User: The target is a cupin domain-containing protein from Aquificota. Where is this antibody Fv modelled to sit on it?

Target sequence: MIIKPDITKFSDEKVLTELIISVNEFRLVHFYLKTGQKVNLHASKSHVLTTVLVGKGKFFIDNEENFEILNTGQSIYYKPQQPHGFEALEDMIVQAIISPNPQQKLSL

Starting antibody: VH: QVQLVQSGAEVKKPGSSVKVSCKASGGTFSDDDINWVRQAPGQGLEWMGGIMLKYKIKNYAQKFQGRVTITADKSTSTAYMELSSLRSEDTAVYYCARSGDDDDLSVNDLAVWGQGTTVTVSS VL: QSVLTQPPSASGTPGQRVTISCSGSSSNIELNNVNWYQQLPGTAPKLLIYDNNKRPSGVPDRFSGSKSGTSASLAISGLQSEDEADYYCAAYEEFGGITVFGGGIKLTVL

Co-folded model of the target and the binder:
Amino acid sequence: MIIKPDITKFSDEKVLTELIISVNEFRLVHFYLKTGQKVNLHASKSHVLTTVLVGKGKFFIDNEENFEILNTGQSIYYKPQQPHGFEALEDMIVQAIISPNPQQKLSL
Amino acid sequence: QVQLVQSGAEVKKPGSSVKVSCKASGGTFSDDDINWVRQAPGQGLEWMGGIMLKYKIKNYAQKFQGRVTITADKSTSTAYMELSSLRSEDTAVYYCARSGDDDDLSVNDLAVWGQGTTVTVSS
Amino acid sequence: QSVLTQPPSASGTPGQRVTISCSGSSSNIELNNVNWYQQLPGTAPKLLIYDNNKRPSGVPDRFSGSKSGTSASLAISGLQSEDEADYYCAAYEEFGGITVFGGGIKLTVL
């Protein structure tokens, strides 16, 4: 399976999410953010690895005042329970790999 | 067994503010999220916002952004929700809610609810 | 308006099986676990189903949940008069840190 972002999927109204892979061991999601759109701070029980596929953004770490600016090809890892989010500084596509899949209890 | 006890009913005038308290008892004021949900007469449940106690992260429903403030005081095991610039359509029962003691529950599974606080906004 | 769509009402007779639906989107139902809440008249809501299909302790096994794509369902078998209540679906939108509810459905037991 070849995974390729669709640069036509942006929305002026909200951040779009696209579920690409969903298996027990992980899920892979694409986020499409127009400049200025934001995924709010949240935490996952899973490990989260985010990669900028296109564009540039702020990637929040624990709070909105603590962030790294990532460009295309850069990734950031978030530990389980670590607050994170991101804001587009340019039209941005983010790939998130989330492991294990949070739709299932880890005791599987 | 944790219980949530809310402050008493309030009657308010338009343009004023209300602050509802939610005290945890019978357990620990844990790292679980505290959520606020309201219900206008004859209407459904409406999530207003929540606070992640461990990280002090606050998220609000877009409808209430700018009018609602959620806080917590760990020393008294009490959460608060303040709604400002009250209007007649803010007349509702306001609930606080959190997860329960079962290890299988996630922090967002609202297993424990307060008794509700009726807020009436009238001239 | 509610983020999740539910029919406004449903009805059944004692002993029947009733299914209550909930419709959402990729950002809520598809990507996240679905909960169901029961609200008896004049009371606070009660967690009925969590993680799509799990029951908290004390909830009878005649209540069951399921999910497919952007839709979720609550089934009640062996319907009883005390099942007359409002039922709400809900999901935590992980990527926004918010909870969304359905508009609720009033179940009448004839």

Model: It covers a patch of strands, including target Thr17, Leu19, Arg27 and Phe31, and neighboring loops, notably Asn40 to Lys45. HC and LC denote the antibody's heavy and light chains, each numbered sequentially. All structures and outcomes here are computed predictions, with no experimental test behind them.

User: What does LC Ile98→Thr do?

Model: The isoleucine has no consistent contact with the target. The swap brings a predicted loss, so the starting design remains the reference, meaning the best so far. The variant cannot be placed reliably, and direct contacts do not explain why.

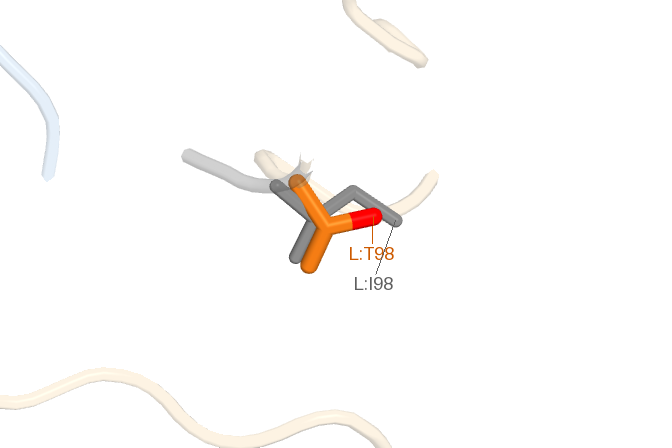
LC Ile98→Thr, with the old side chain gray and the new one orange; target residues, blue in close-ups, are too distant to appear here. Dashes in these pictures mark polar contacts in a single prediction; the description keeps to bonds found in a majority of the models.

User: And HC Ser99→Asn?

Model: This CDR-H3 serine has no lasting target partner. The predicted effect is neutral, and the reference stands. Asparagine finds no partner either, which probably explains the indifference.

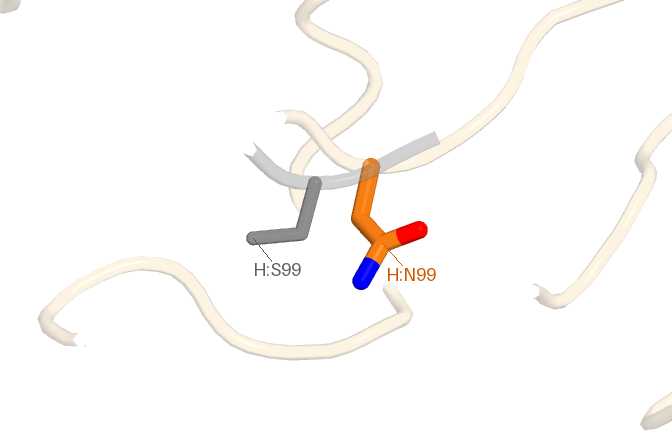
HC Ser99→Asn, with no target residue near enough to draw.

User: What about LC Leu31→Trp?

Model: This CDR-L1 leucine rests against target Thr17 and Leu19, while its backbone hydrogen-bonds to target Arg27. The swap is computed to be unfavorable and is dropped. No dependable binding arrangement emerges, perhaps because the broad, rigid indole cannot reproduce leucine's fit against the strands.

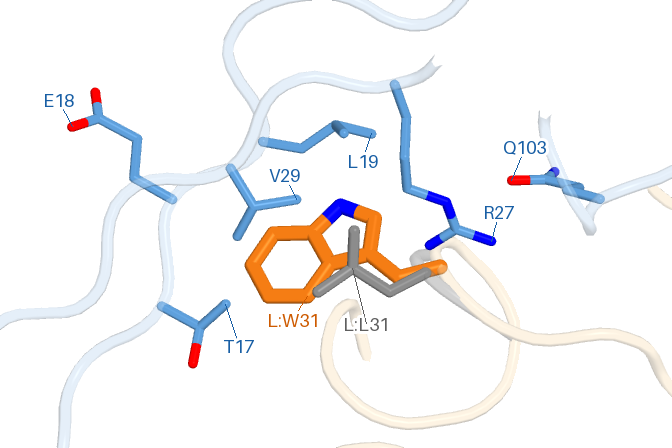
LC Leu31→Trp beside target Thr17, Leu19, Arg27 and Val29.

User: How does LC Phe95→Val fare?

Model: The CDR-L3 phenylalanine nestles against target Phe31, His42 and Ile98. The prediction is essentially unchanged, so the reference keeps phenylalanine. The antibody shifts, with valine touching target Val15 and making a backbone-to-backbone hydrogen bond with target Asn40. Other new contacts, including a salt bridge from LC Asp51 to target Lys45, may offset the missing ring.

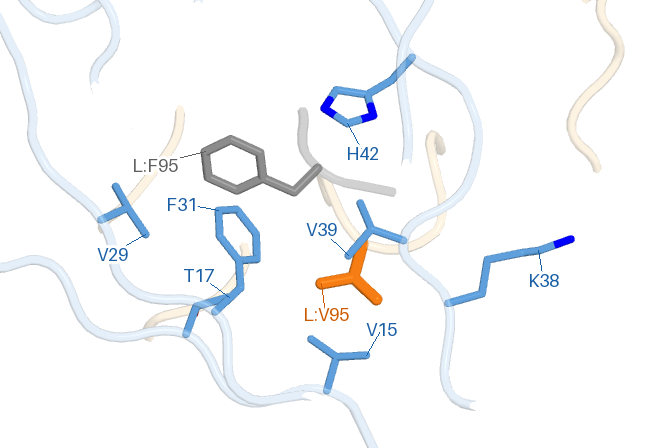
LC Phe95→Val with target Val15, Phe31, Val39 and His42.

User: What happens with LC Glu30→Ile?

Model: The glutamate lies against target Leu19. Neither gain nor loss is predicted, and the swap is set aside. Isoleucine's backbone hydrogen-bonds to target Gln103, and LC Phe95 picks up target Thr17 and Val29, possibly balancing the lost Leu19 contact.

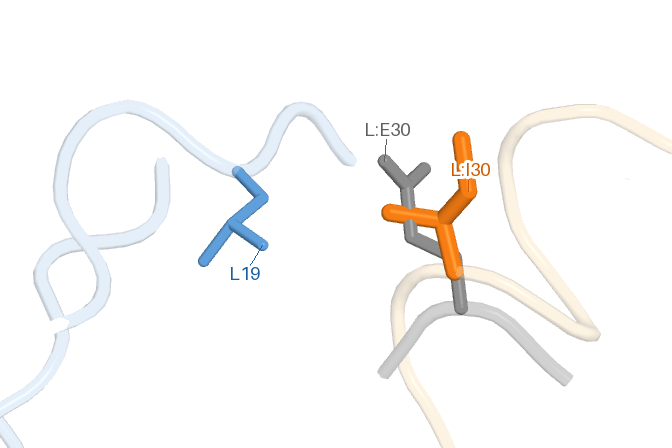
LC Glu30→Ile next to target Leu19.

User: And LC Phe95→Tyr?

Model: Again the original ring contacts target Phe31, His42 and Ile98. The predicted effect is positive, and this design becomes the reference. Tyrosine gives up Ile98 but keeps the other two and adds a hydrogen bond to target Arg27. A ring tipped with a hydroxyl plausibly suits this nonpolar patch bordered by a charge.

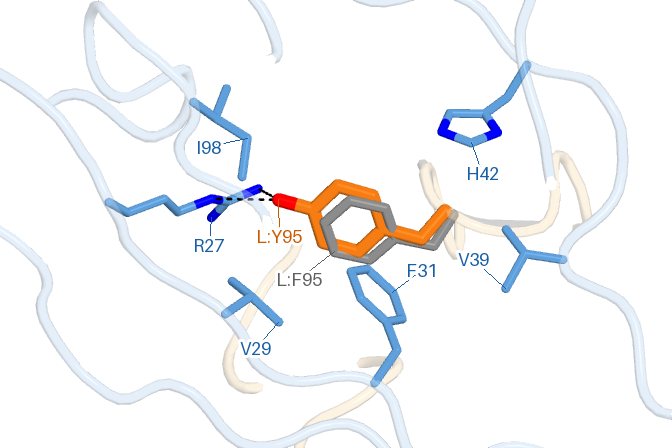
LC Phe95→Tyr among target Arg27, Phe31, His42 and Ile98.

User: What does LC Gly96→Ser do?

Model: This CDR-L3 glycine hydrogen-bonds through its backbone to target Asn40. A large predicted loss follows, so glycine stays. The antibody's position becomes uncertain; the loop may need a backbone shape or close approach that is easiest without a side chain.

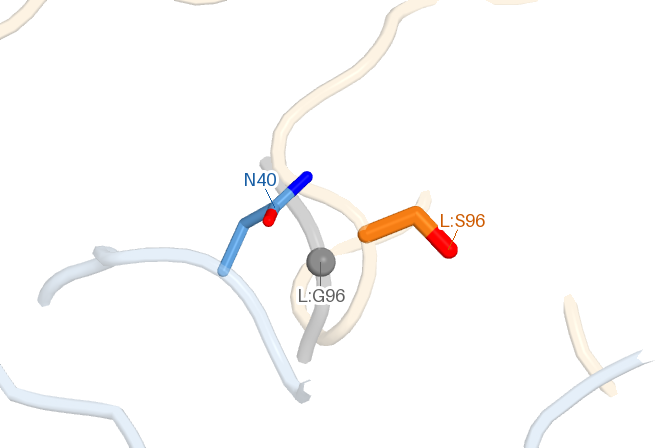
LC Gly96→Ser near target Asn40.

User: How about LC Ser27→Thr?

Model: The CDR-L1 serine only grazes target Thr17. The swap is computed to be neutral and is not kept. Threonine hydrogen-bonds to Thr17 through both backbone and side chain, but such bonds may merely replace ones made with water.

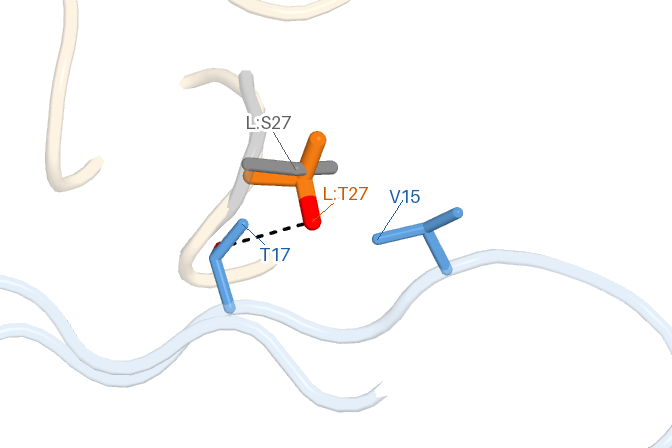
LC Ser27→Thr with target Val15 and Thr17.

User: And LC Asn53→Leu?

Model: This CDR-L2 asparagine brushes target Leu106. The design is predicted to be level with the reference, which stays. Leucine does settle against Leu106, but that residue lies near the target's C-terminus and may be too mobile to offer much grip.

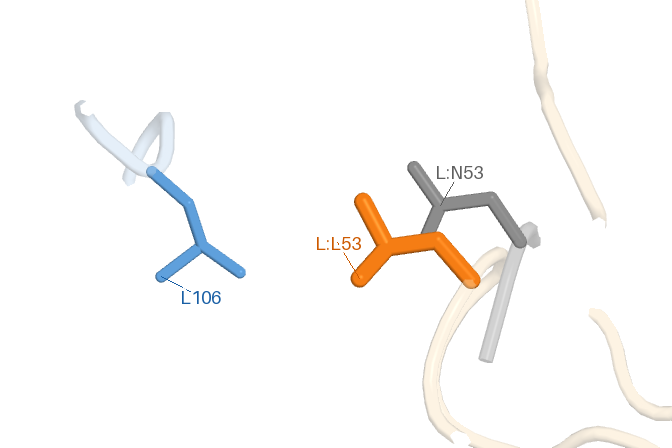
LC Asn53→Leu beside target Leu106.

User: What comes of LC Leu31→Gly?

Model: In the current reference, leucine contacts target Leu19 and Val29, and its backbone bonds to target Arg27. The predicted effect is strongly negative, so leucine remains. The variant has no reliable placement. Glycine removes the nonpolar packing and may loosen the loop; together with tryptophan, it suggests that a medium-sized side chain fits here.

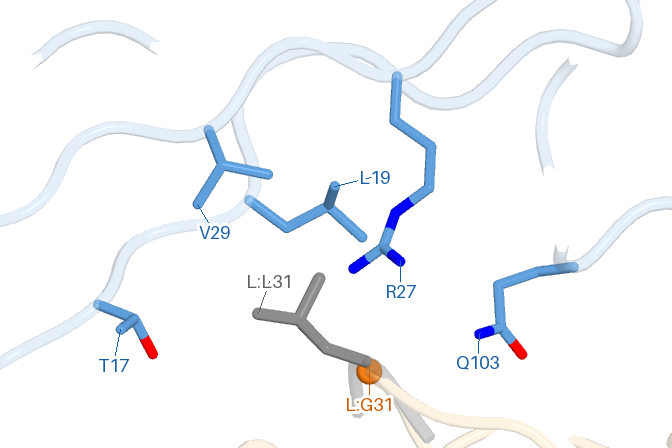
LC Leu31→Gly facing target Thr17, Leu19, Arg27 and Val29.

User: What about LC Gly96→Lys?

Model: Glycine supplies the backbone bond to target Asn40. Replacing it is computed to be unfavorable, leaving the reference as it is. Lysine scarcely reaches Asn40, and HC Tyr55 loses target Ala43 and Gln81. New contacts, from HC Tyr55 to target Asp62 and from LC Asn33 to target Pro102 and Gln103, apparently fail to compensate.

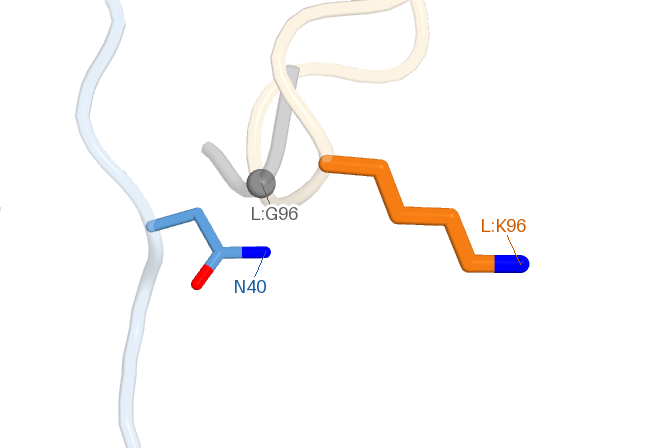
LC Gly96→Lys alongside target Asn40.

User: How does HC Asp102→Pro fare?

Model: This CDR-H3 aspartate makes no persistent target contact. The swap yields a predicted gain and joins LC Tyr95 in the reference. Proline makes no persistent contact either, but HC Leu105 now meets target Ala43 and Ser44, and HC Ser106 hydrogen-bonds to target Lys45, while HC Tyr55 loses its bond to target Gln81. Proline's restricted backbone may steer CDR-H3 toward the target, though removing a charge could also matter.

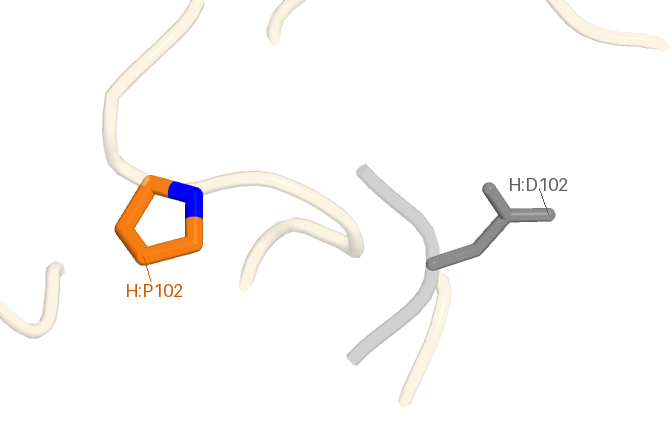
HC Asp102→Pro, with no target residue within drawing distance.

User: And LC Ser26→Thr?

Model: The CDR-L1 serine hydrogen-bonds to both the backbone and side chain of target Thr17. The swap is computed to be favorable and is carried into the reference. Threonine packs against Thr17 instead, and HC Leu105 gains target Lys45, while LC Ser27 loses a backbone bond to Thr17 and LC Leu31 loses target Val29. Packing by the added methyl may outweigh the lost bonds, although these mixed changes leave the cause unclear.

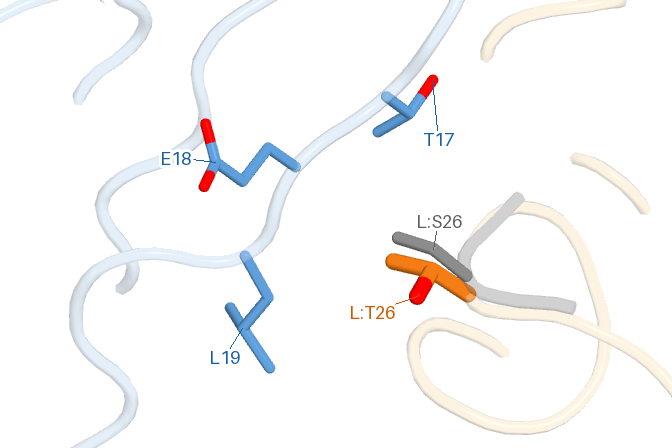
LC Ser26→Thr beside target Thr17, Glu18 and Leu19.

User: What does LC Gly96→Thr do?

Model: Glycine's backbone still bonds to target Asn40. The predicted effect is negative, and the swap is discarded. Threonine preserves that bond, but HC Asn59 loses its bond to the backbone of target Leu41, and HC Ser106 leaves target Lys45. Despite additions such as a bond from HC Lys54 to target Gln81, a side chain here seems to disturb the wider fit.

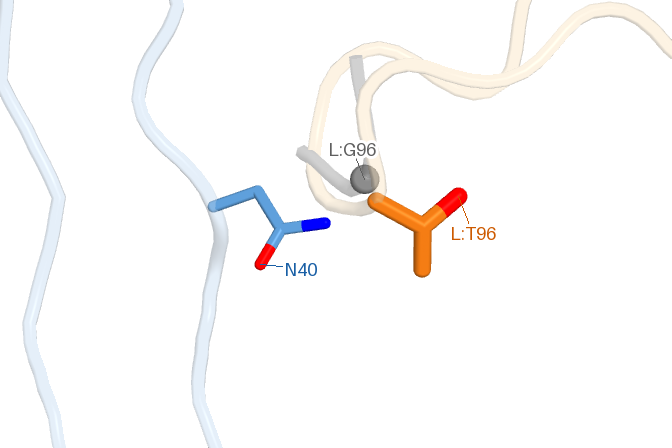
LC Gly96→Thr next to target Asn40.

User: What about HC Asn59→Gln?

Model: This CDR-H2 asparagine hydrogen-bonds to the backbone of target Leu41. The result is a large predicted loss, so asparagine is retained. No trustworthy arrangement is found. Glutamine carries the same amide one carbon farther out, suggesting that the bond depends on precise reach.

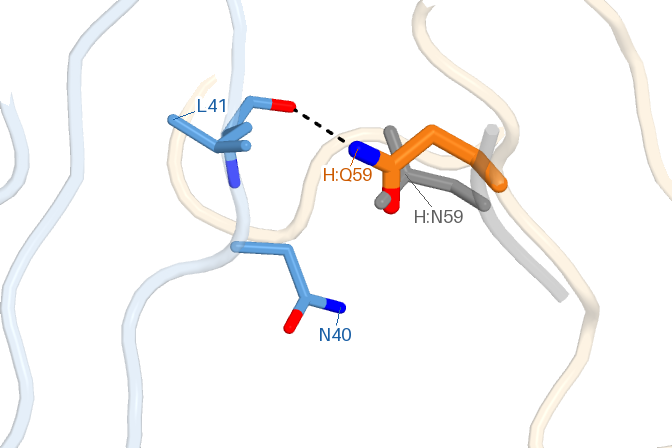
HC Asn59→Gln near target Asn40 and Leu41.

User: Which design is best overall?

Model: The one carrying HC Asp102→Pro / LC Ser26→Thr / LC Phe95→Tyr. It shows a large predicted gain over the start, with moderate confidence in the modelled interface.

Final antibody: VH: QVQLVQSGAEVKKPGSSVKVSCKASGGTFSDDDINWVRQAPGQGLEWMGGIMLKYKIKNYAQKFQGRVTITADKSTSTAYMELSSLRSEDTAVYYCARSGDPDDLSVNDLAVWGQGTTVTVSS VL: QSVLTQPPSASGTPGQRVTISCSGSTSNIELNNVNWYQQLPGTAPKLLIYDNNKRPSGVPDRFSGSKSGTSASLAISGLQSEDEADYYCAAYEEYGGITVFGGGIKLTVL

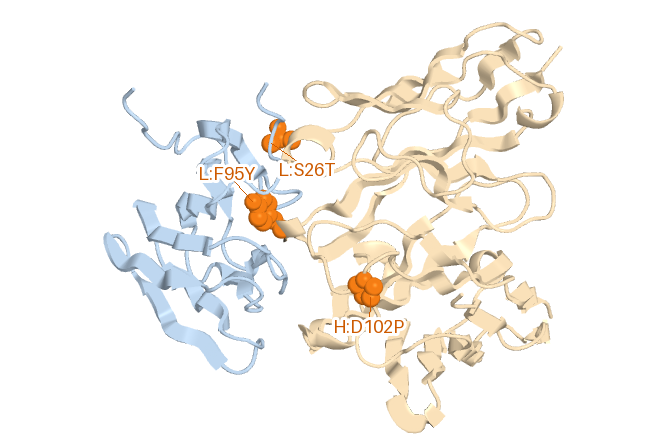
The whole final complex, with the target pale blue, the antibody pale orange and the swapped side chains as orange spheres.

User: So what does this target want from a binder?

Model: On the strands, the predictions favor a medium nonpolar side chain at LC 31 against target Leu19, threonine at LC 26 against target Thr17, and tyrosine at LC 95, which touches target Phe31 and His42 and bonds to Arg27. LC Glu94 also forms a salt bridge with that arginine, though no swap tests it.

Along the loops, they favor glycine at LC 96 by target Asn40, the short amide of HC Asn59 by target Leu41, and proline at HC 102, which may bring the nonpolar HC Leu105 against target Ala43 to Lys45.

They disfavor adding a side chain at LC 96, size extremes at LC 31, a longer amide at HC 59 and threonine at LC 98. Extra contacts at LC 27 or LC 53 bring no predicted gain by themselves.